Reshaping a nanobody against proteic killer suppression protein

The starting design is a 117-residue nanobody that sits across a helical face of its target, proteic killer suppression protein, and reaches the target's N-terminal strand. All structures and binding outcomes here are computed predictions rather than measurements.

Target: MHILFEDKKLKKCATDKTYALKTLGQRRAQRYVDRLAQISDAANFESLRGLPGHYHDLVGNRAGQWACDLDQPYRLIFKSTNEGPIAQIVWANERIAKMLEIVDYHG

Starting design: QLQLVESGGGLVQAGGSLRLSCTASGSSPLMGWFRQGPGKEREFVAYISWSGTNPYYADSVKGRFTISRDNAKNTLYLQMNSLKSEDTAVYYCAALSLRGGILSRVWGKGTRVTVSS

A model of the two together, with the target as the first chain:
């Protein structure tokens, strides 16, 4: 899949090693790049469910967004470019991922 | 834009060893090797992040191939040991590159490896 970035910091972390290490620390920066590789290699959103990293779509006020694990307790939040009703999204047809944010899962 | 140039391919006997190199025109967060055998689709071989830790390998090459990188030289390596005839392929260097706000994979031209029995 192609990867876009909503957040300018996440975009810079994907291409600037010094900035990524300073912003995320070594462990999180490495895991973030590993996740970008997985997403880049995946054919569509549905195929992410089979990958290491607990890829899953979210519910509630984050419905339509997806998460995967970084270093504990952090998660990477992303979405497809489909702006239609969430109930009508077929994840096997979603082929462009937009990186939204990194969240502290327990914070 | 990021440029990738592979080298080190050639003819080698089965059971032998060969080391491939890929020189990049700049840094990349993730670099890897793919290969395409005669009449086959391009397949993943290995990848490694800019930290050099925790490389990942295809099952078909685990224990025989070692990926590494030298960030000071922007160079990626693939050490291939215990080569088999099924390892005969054009080997492609690949890297993640950001262009026009899109992160995607770019490819080198490839280097041919032929394993003879």
């Amino acid at each position: 899949m192609h990867i876009l970035f909503e957040d300018k910091k996440l975009k810079k972390c994907a291409t600037d090693k010094t900035y990524a290490l300073k912003t995320l620390g070594q462990r999180r920066a490495q895991r973030y790049v590993d996740r970008l590789a997985q997403i880049s290699d995946a054919a569509n959103f549905e195929s992410l469910r089979g990958l290491p990293g607990h890829y899953h779509d979210l519910v509630g006020n984050r419905a339509g967004q997806w998460a995967c694990d970084l270093d504990q307790p952090y998660r990477l939040i992303f979405k497809s470019t489909n702006e239609g009703p969430i109930a009508q999204i077929v994840w096997a047809n979603e082929r462009i991922a937009k990186m939204l944010e990194i969240v502290d899962y327990h914070g | 834009q990021l440029q990738l140039v592979e080298s080190g391919g050639g003819l080698v006997q089965a059971g032998g060893s060969l080391r491939l190199s890929c020189t990049a025109s700049g840094s990349s967060p993730l670099m890897g090797w793919f290969r395409q055998g005669p009449g086959k689709e391009r397949e993943f071989v290995a990848y490694i992040s800019w930290s050099g830790t925790n490389p990942y390998y295809a099952d078909s090459v685990k224990g025989r191939f070692t990926i590494s990188r030298d960030n000071a030289k922007n160079t990626l390596y693939l050490q291939m040991n215990s080569l088999k005839s099924e390892d005969t392929a054009v080997y492609y260097c690949a890297a993640l590159s950001l262009r026009g706000g899109i992160l995607s994979r770019v490819w080198g031209k490839g280097t041919r490896v032929t394993v003879s029995s």

Numbering runs sequentially along each chain, with no antibody scheme. The binder's W50 lies over target A14, T15, D16, K17, A20 and V33, while its P29 and L30 meet the helices around target V33. Binder S51 and T53 hydrogen-bond to target Q30. At the strand, binder I102 rests on target H2 and L4, and binder L103 pairs its backbone with that of target I3. The binder's L98 covers target F5, K11 and T15, and its R105 forms a salt bridge with target D41.

Each variant is built on the best design so far and compared with it. Only improvements are carried forward.

1. Q: Is predicted binding gained or reduced with L96H? A: Reduced. Binder L96 only grazes target L36, A37 and S40, yet with histidine there the complex has no reliable predicted arrangement. Such light contact explains little, though a polar ring may be a poor substitute for leucine in this mostly nonpolar spot.

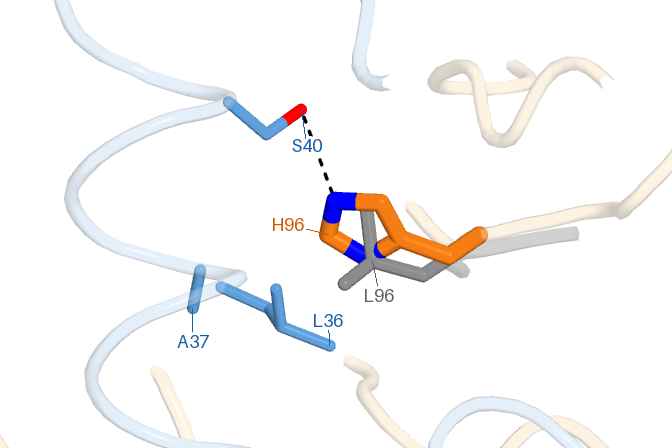
Binder replacement L96H, with the old side chain in gray, the new one in orange, and target L36, A37 and S40 in blue. In every panel, a dashed line is a polar contact in that particular model; the text goes by what most predictions agree on, which may be fewer bonds.

2. Q: Would L30F likely compromise the binder's hold on the target? A: Unlikely; the predicted hold stays about the same. Leucine lies against target V33 and A37, whereas phenylalanine keeps only A37. The helix surface seems to tolerate a larger hydrophobic group without rewarding it, and L30 stays.

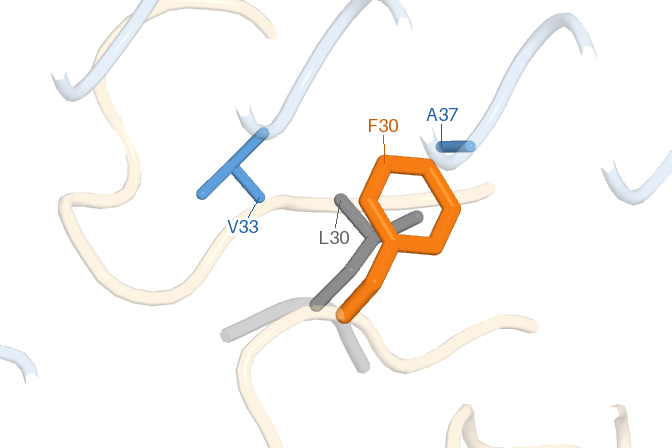
Binder replacement L30F beside target V33 and A37.

3. Q: Does L98R/R105M weaken the modelled interaction? A: Yes, severely, and the binder can no longer be placed with confidence. L98R puts a positive charge where leucine covered target F5, T15 and the already positive K11. R105M removes the charge that paired with target D41. Either could hurt, and this variant cannot separate them.

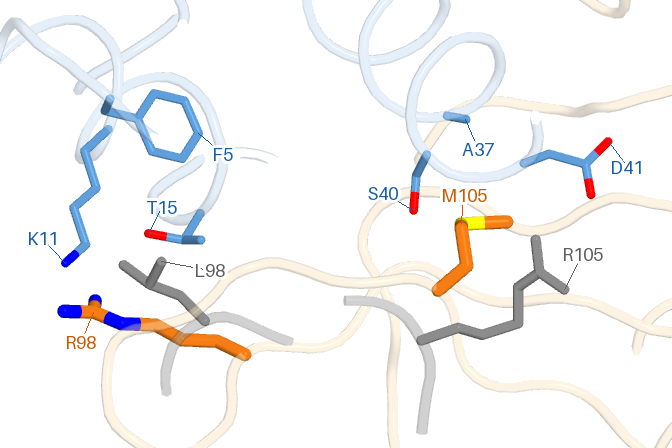
Binder replacements L98R/R105M with target F5, K11, T15, A37, S40 and D41.

4. Q: Does W50N/I102F make this a weaker binder in the prediction? A: Yes, far weaker, with no dependable bound structure. Asparagine is probably too small to replace tryptophan's broad cover of target A14 through K17, A20 and V33. Phenylalanine also adds bulk where isoleucine met target H2 and L4, so the loss cannot be assigned to one replacement.

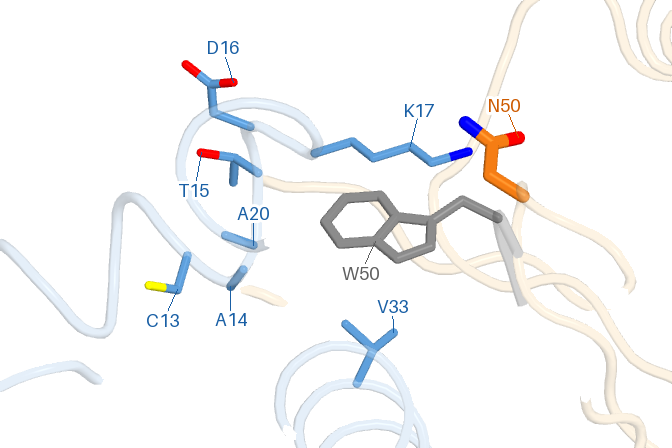
Binder replacement W50N with target C13 through K17, A20 and V33.

5. Q: Claim: T53I/I102L is predicted to bind better than the best design so far. Agree or disagree? A: Disagree; it's about equal. Binder position 53 trades a hydrogen bond to target Q30 for packing against target Q26, while leucine at 102 keeps isoleucine's contacts with target H2 and L4. The replacements may each be neutral or may cancel out. Neither is kept.

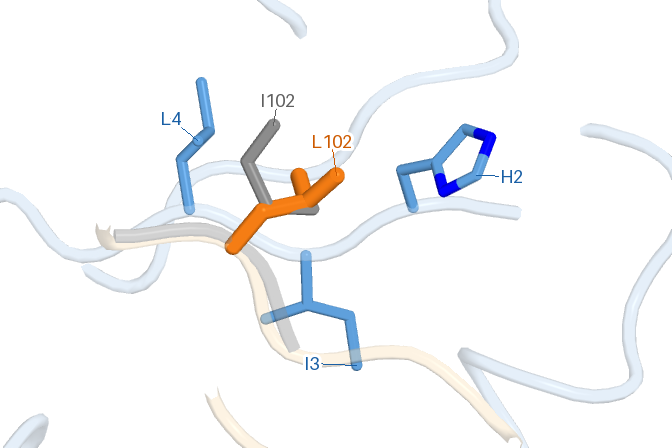
Binder replacement I102L beside target H2, I3 and L4.

6. Q: Is computed binding gained or reduced with G101A? A: Reduced. Binder G101 skims target I3, L4, F5 and K11, and the alanine variant has no trustworthy placement. Glycine takes little room and permits backbone angles that other residues resist, so even an added methyl group may crowd or distort this loop.

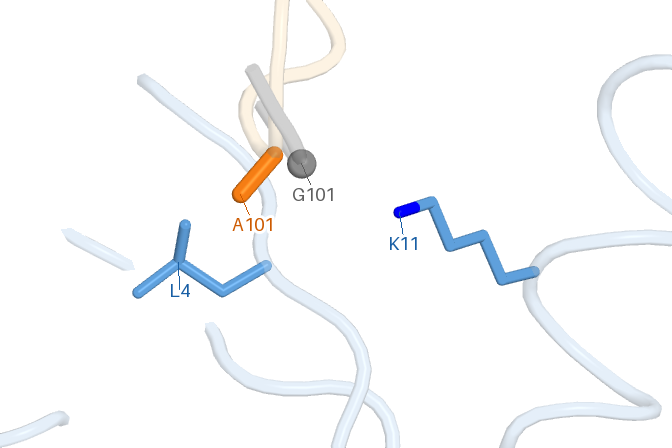
Binder replacement G101A near target L4 and K11.

7. Q: Would W50E likely compromise the binder's hold? A: Yes, the predicted hold is far poorer. Tryptophan spreads over the target patch around T15 and K17, with a backbone hydrogen bond to K17. With glutamate, no convincing complex emerges. A possible charge pair with that lysine evidently does not make up for the lost ring, and target D16 may repel the acid. This time the loss belongs to position 50 alone.

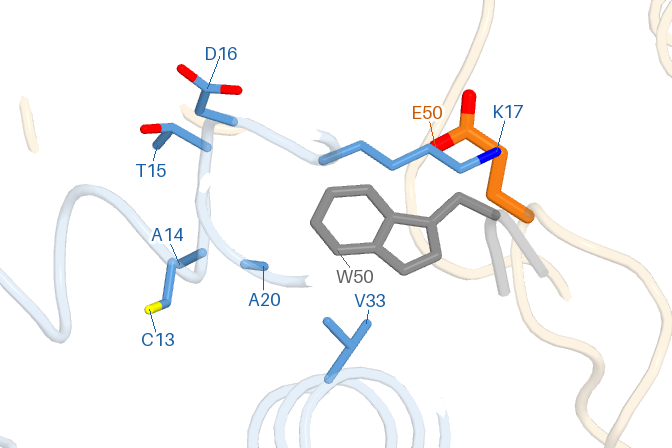
Binder replacement W50E with target C13 through K17, A20 and V33.

8. Q: Does T53I/I102V weaken the interaction between binder and target? A: No, the modelled interaction tightens, and both replacements are carried forward. Binder I53 gives up threonine's hydrogen bond to target Q30 and only brushes Q26 and Q30. Valine rests on target H2 and L4 as isoleucine did. These contacts do not explain the gain. The contrast with variant 5 suggests that valine suits position 102 better than leucine when I53 is present.

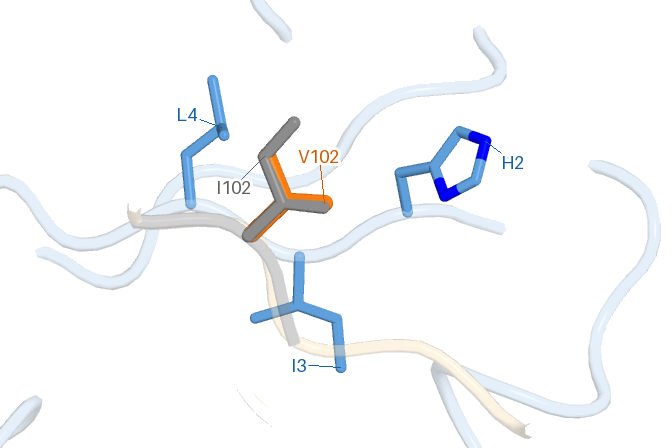
Binder replacement I102V beside target H2, I3 and L4.

9. Q: Does V102W make the nanobody a weaker binder? A: Yes, it is predicted to be weaker. Tryptophan retains valine's contacts with target H2 and L4 and also reaches target I96, so no lost contact accounts for the result. A compact side chain may simply sit more comfortably against this strand.

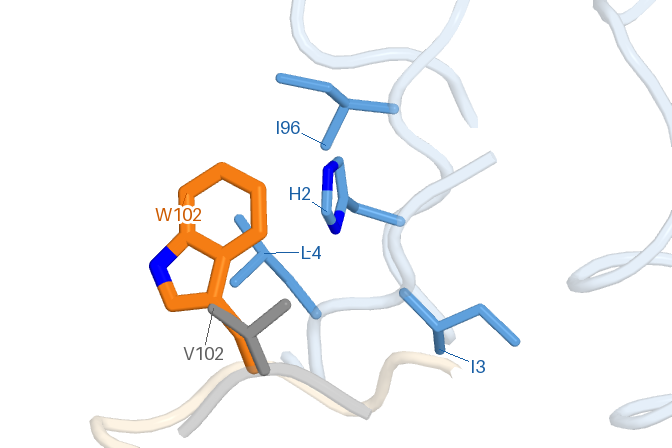
Binder replacement V102W with target H2, I3, L4 and I96.

10. Q: Claim: with I53 and V102 in place, L96H improves predicted binding. Agree or disagree? A: Disagree; it is expected to bind far worse. Binder L96 now packs against target L36, and histidine again leaves the binding position uncertain. Disrupting a closer leucine-to-leucine contact could explain why the penalty is larger than in variant 1.

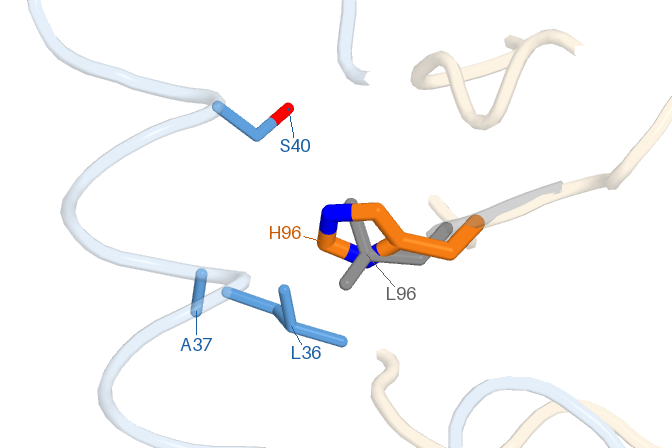
Binder replacement L96H near target L36, A37 and S40.

11. Q: Is modelled binding gained or reduced with L98H? A: Greatly reduced. Leucine fits against target F5, K11 and T15, whereas histidine yields no reliable fit. An aromatic ring, a lysine's carbon chain and a threonine's methyl group can together offer a greasy surface. That would be consistent with the poor showing of both histidine here and the arginine-containing variant 3.

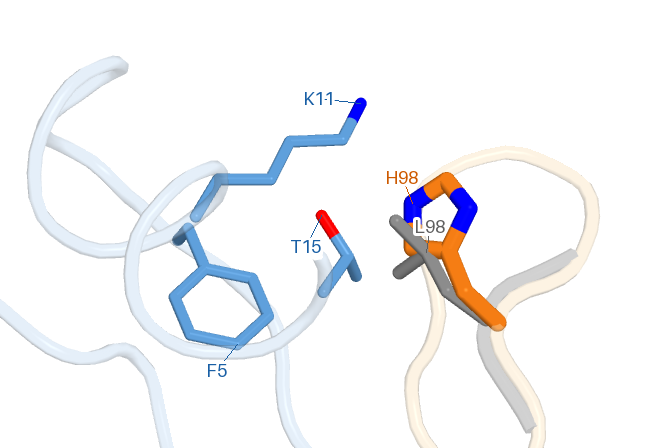
Binder replacement L98H with target F5, K11 and T15.

12. Q: Would S51F likely compromise the hold on the target? A: Unlikely; the hold is predicted to tighten greatly. In the best design so far, binder S51 makes only glancing contact with target K17 and Q30. Phenylalanine packs against both and extends to target L21 and A29. The ring appears to fill a largely nonpolar space between helices that serine left open. F51 is kept.

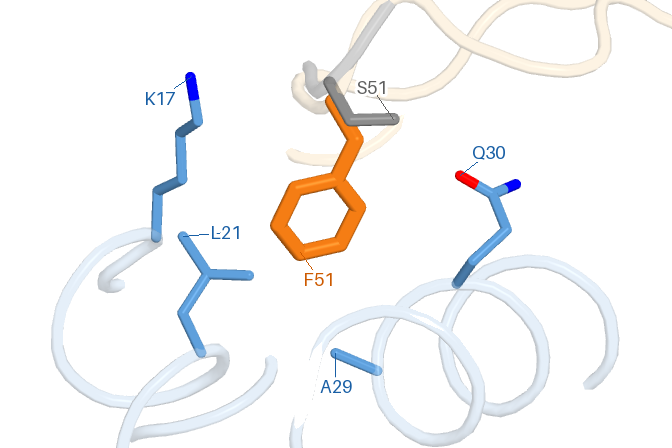
Binder replacement S51F with target K17, L21, A29 and Q30.

13. Q: Does V102I weaken the computed interaction? A: No, it is essentially unaffected. Both side chains branch close to the backbone, and both lie on target H2 and L4. Their equivalence here is a reason not to credit valine alone for the gain in variant 8. V102 stays.

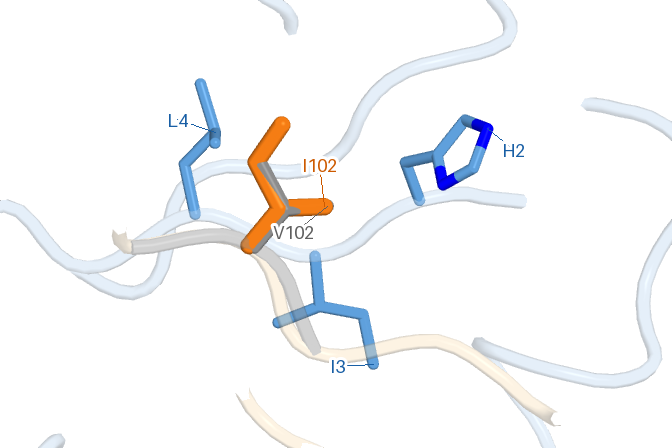
Binder replacement V102I beside target H2, I3 and L4.

14. Q: Does L30A make this a weaker binder? A: No, a stronger one in the prediction, and A30 is kept. Alanine scarcely reaches target V33 and A37, where leucine packed. Elsewhere, however, binder Y47 gains packing and a hydrogen bond with target D34, and binder R105 gains a hydrogen bond to target S40. The small side chain may let the binder settle against this helix in a way that leucine and phenylalanine do not.

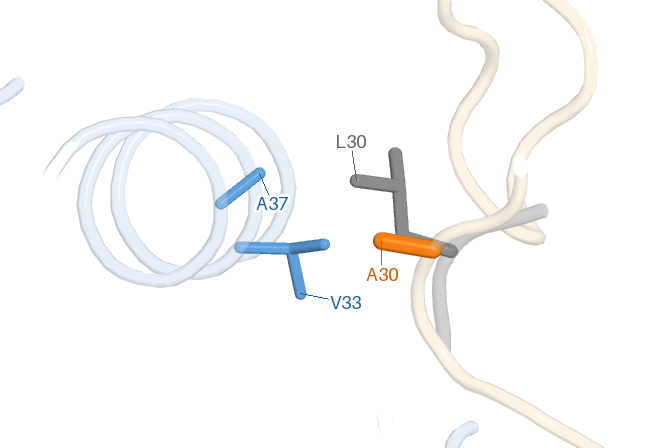
Binder replacement L30A beside target V33 and A37.

15. Q: Claim: L103Y/S104L is a better binder than the best design so far. Agree or disagree? A: Disagree; it is predicted to bind worse. Tyrosine keeps the backbone bond to target I3 and the packing on I3, F5 and L36. It also contacts target A14 and hydrogen-bonds to its backbone. But L104 largely loses serine's contact with target H2, binder W50 stops packing on target A14, and binder R105 loses its bond to target S40. Tyrosine may displace its neighbours, though S104L could also be responsible.

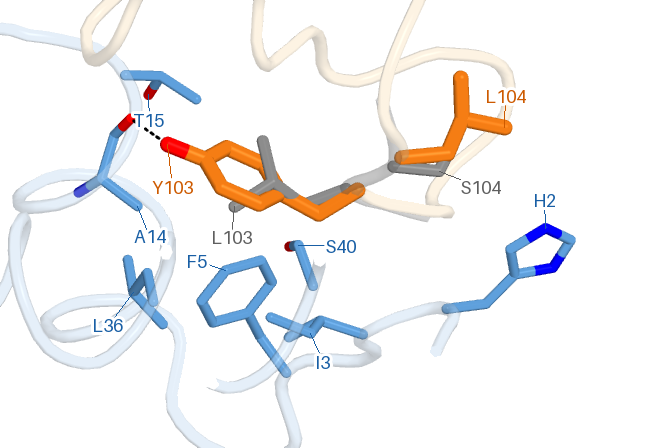
Binder replacements L103Y/S104L with target H2, I3, F5, A14, T15, L36 and S40.

16. Q: Is predicted binding gained or reduced with I53H/L103F? A: Reduced. Histidine, like isoleucine, only skims target Q26 and Q30. Phenylalanine preserves leucine's contacts and adds target A14, but the bond from binder R105 to target S40 disappears again. This suggests that an aromatic ring at 103 shifts the fit, although neither aromatic replacement is tested alone.

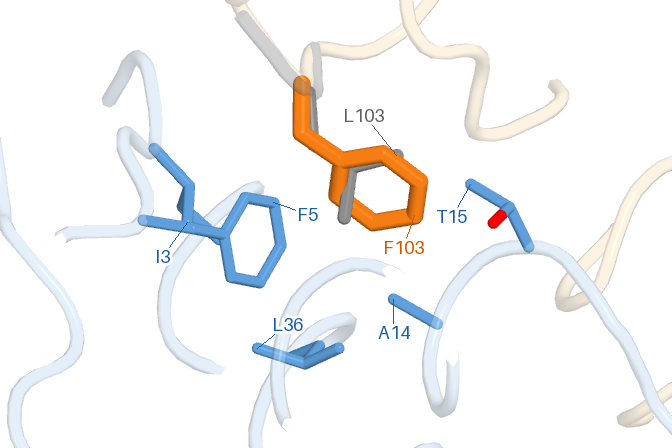
Binder replacement L103F with target I3, F5, A14, T15 and L36.

17. Q: Would I53T/V102W likely compromise the binder's hold? A: Yes, the modelled hold loosens. Threonine restores hydrogen bonding to target Q30, and tryptophan reaches target I96 as well as H2 and L4, while binder R105 loses its bond to target S40. V102W was unfavourable by itself in variant 9 and could account for this result, leaving threonine's effect unclear.

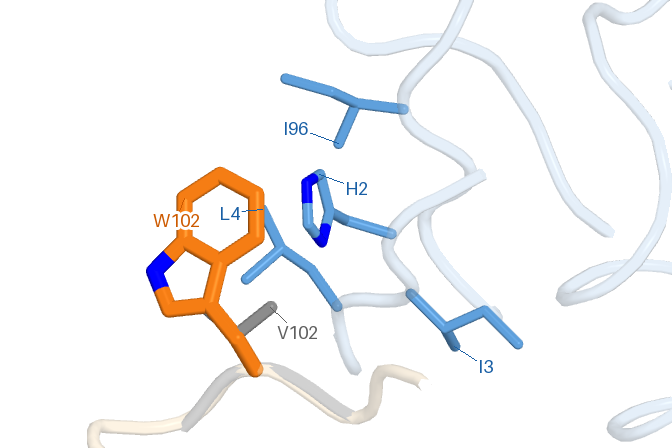
Binder replacement V102W with target H2, I3, L4 and I96.

18. Q: With A30 in place, does V102I weaken the interaction? A: No, the predicted interaction is about the same. Isoleucine again covers target H2 and L4 just as valine does, and its extra carbon brings no evident benefit. V102 is retained.

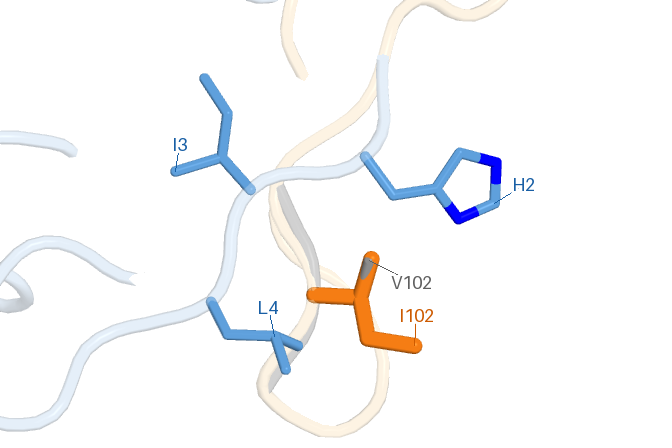
Binder replacement V102I beside target H2, I3 and L4.

The best design overall is variant 14, which carries L30A/S51F/T53I/I102V. It is predicted to bind far better than the starting design, and its interface is modelled with confidence.

Final design: QLQLVESGGGLVQAGGSLRLSCTASGSSPAMGWFRQGPGKEREFVAYISWFGINPYYADSVKGRFTISRDNAKNTLYLQMNSLKSEDTAVYYCAALSLRGGVLSRVWGKGTRVTVSS

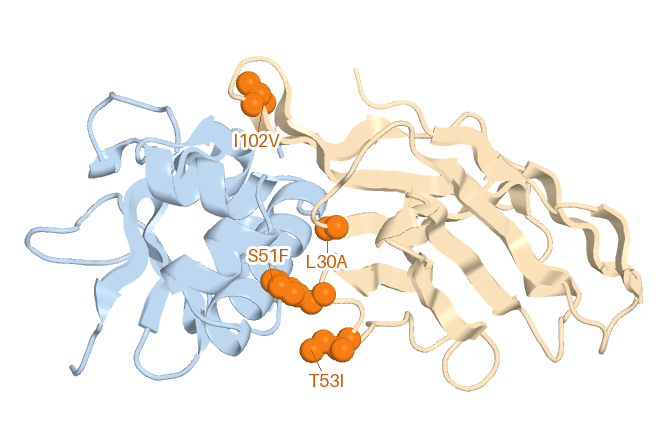
The whole final complex, with the target in pale blue, the binder in pale orange and the side chains that differ from the start as orange spheres.

On the target's helices, the predictions favour large aromatic side chains at binder positions 50 and 51. W50 covers target A14 through K17 and V33, while F51, the source of the largest predicted gain, lies against target K17, L21, Q26, A29 and Q30. Binder P29 adds contact with target A14 and V33. At binder position 30 they favour a small alanine, which comes with hydrogen bonds from binder Y47 to target D34 and from binder R105 to target S40. That arginine also pairs with target D41, though its contribution is never isolated.

In the binder loop that reaches the target's strand, the predictions favour leucine at 96 and 98, glycine at 101, and a compact valine or isoleucine at 102. Leucine remains the best-supported choice at 103, where the backbone pairs with target I3. Binder position 53 sits at the rim, and its hydrogen bond appears dispensable.

The predictions argue against small polar or acidic replacements for binder W50, polar side chains at 96 or 98, and tryptophan at 102. Less certainly, they also disfavour aromatic rings at 103. Added contact is an unreliable guide on this target: bulk seems to help where there is space to fill, while trimming a side chain can improve the modelled fit elsewhere.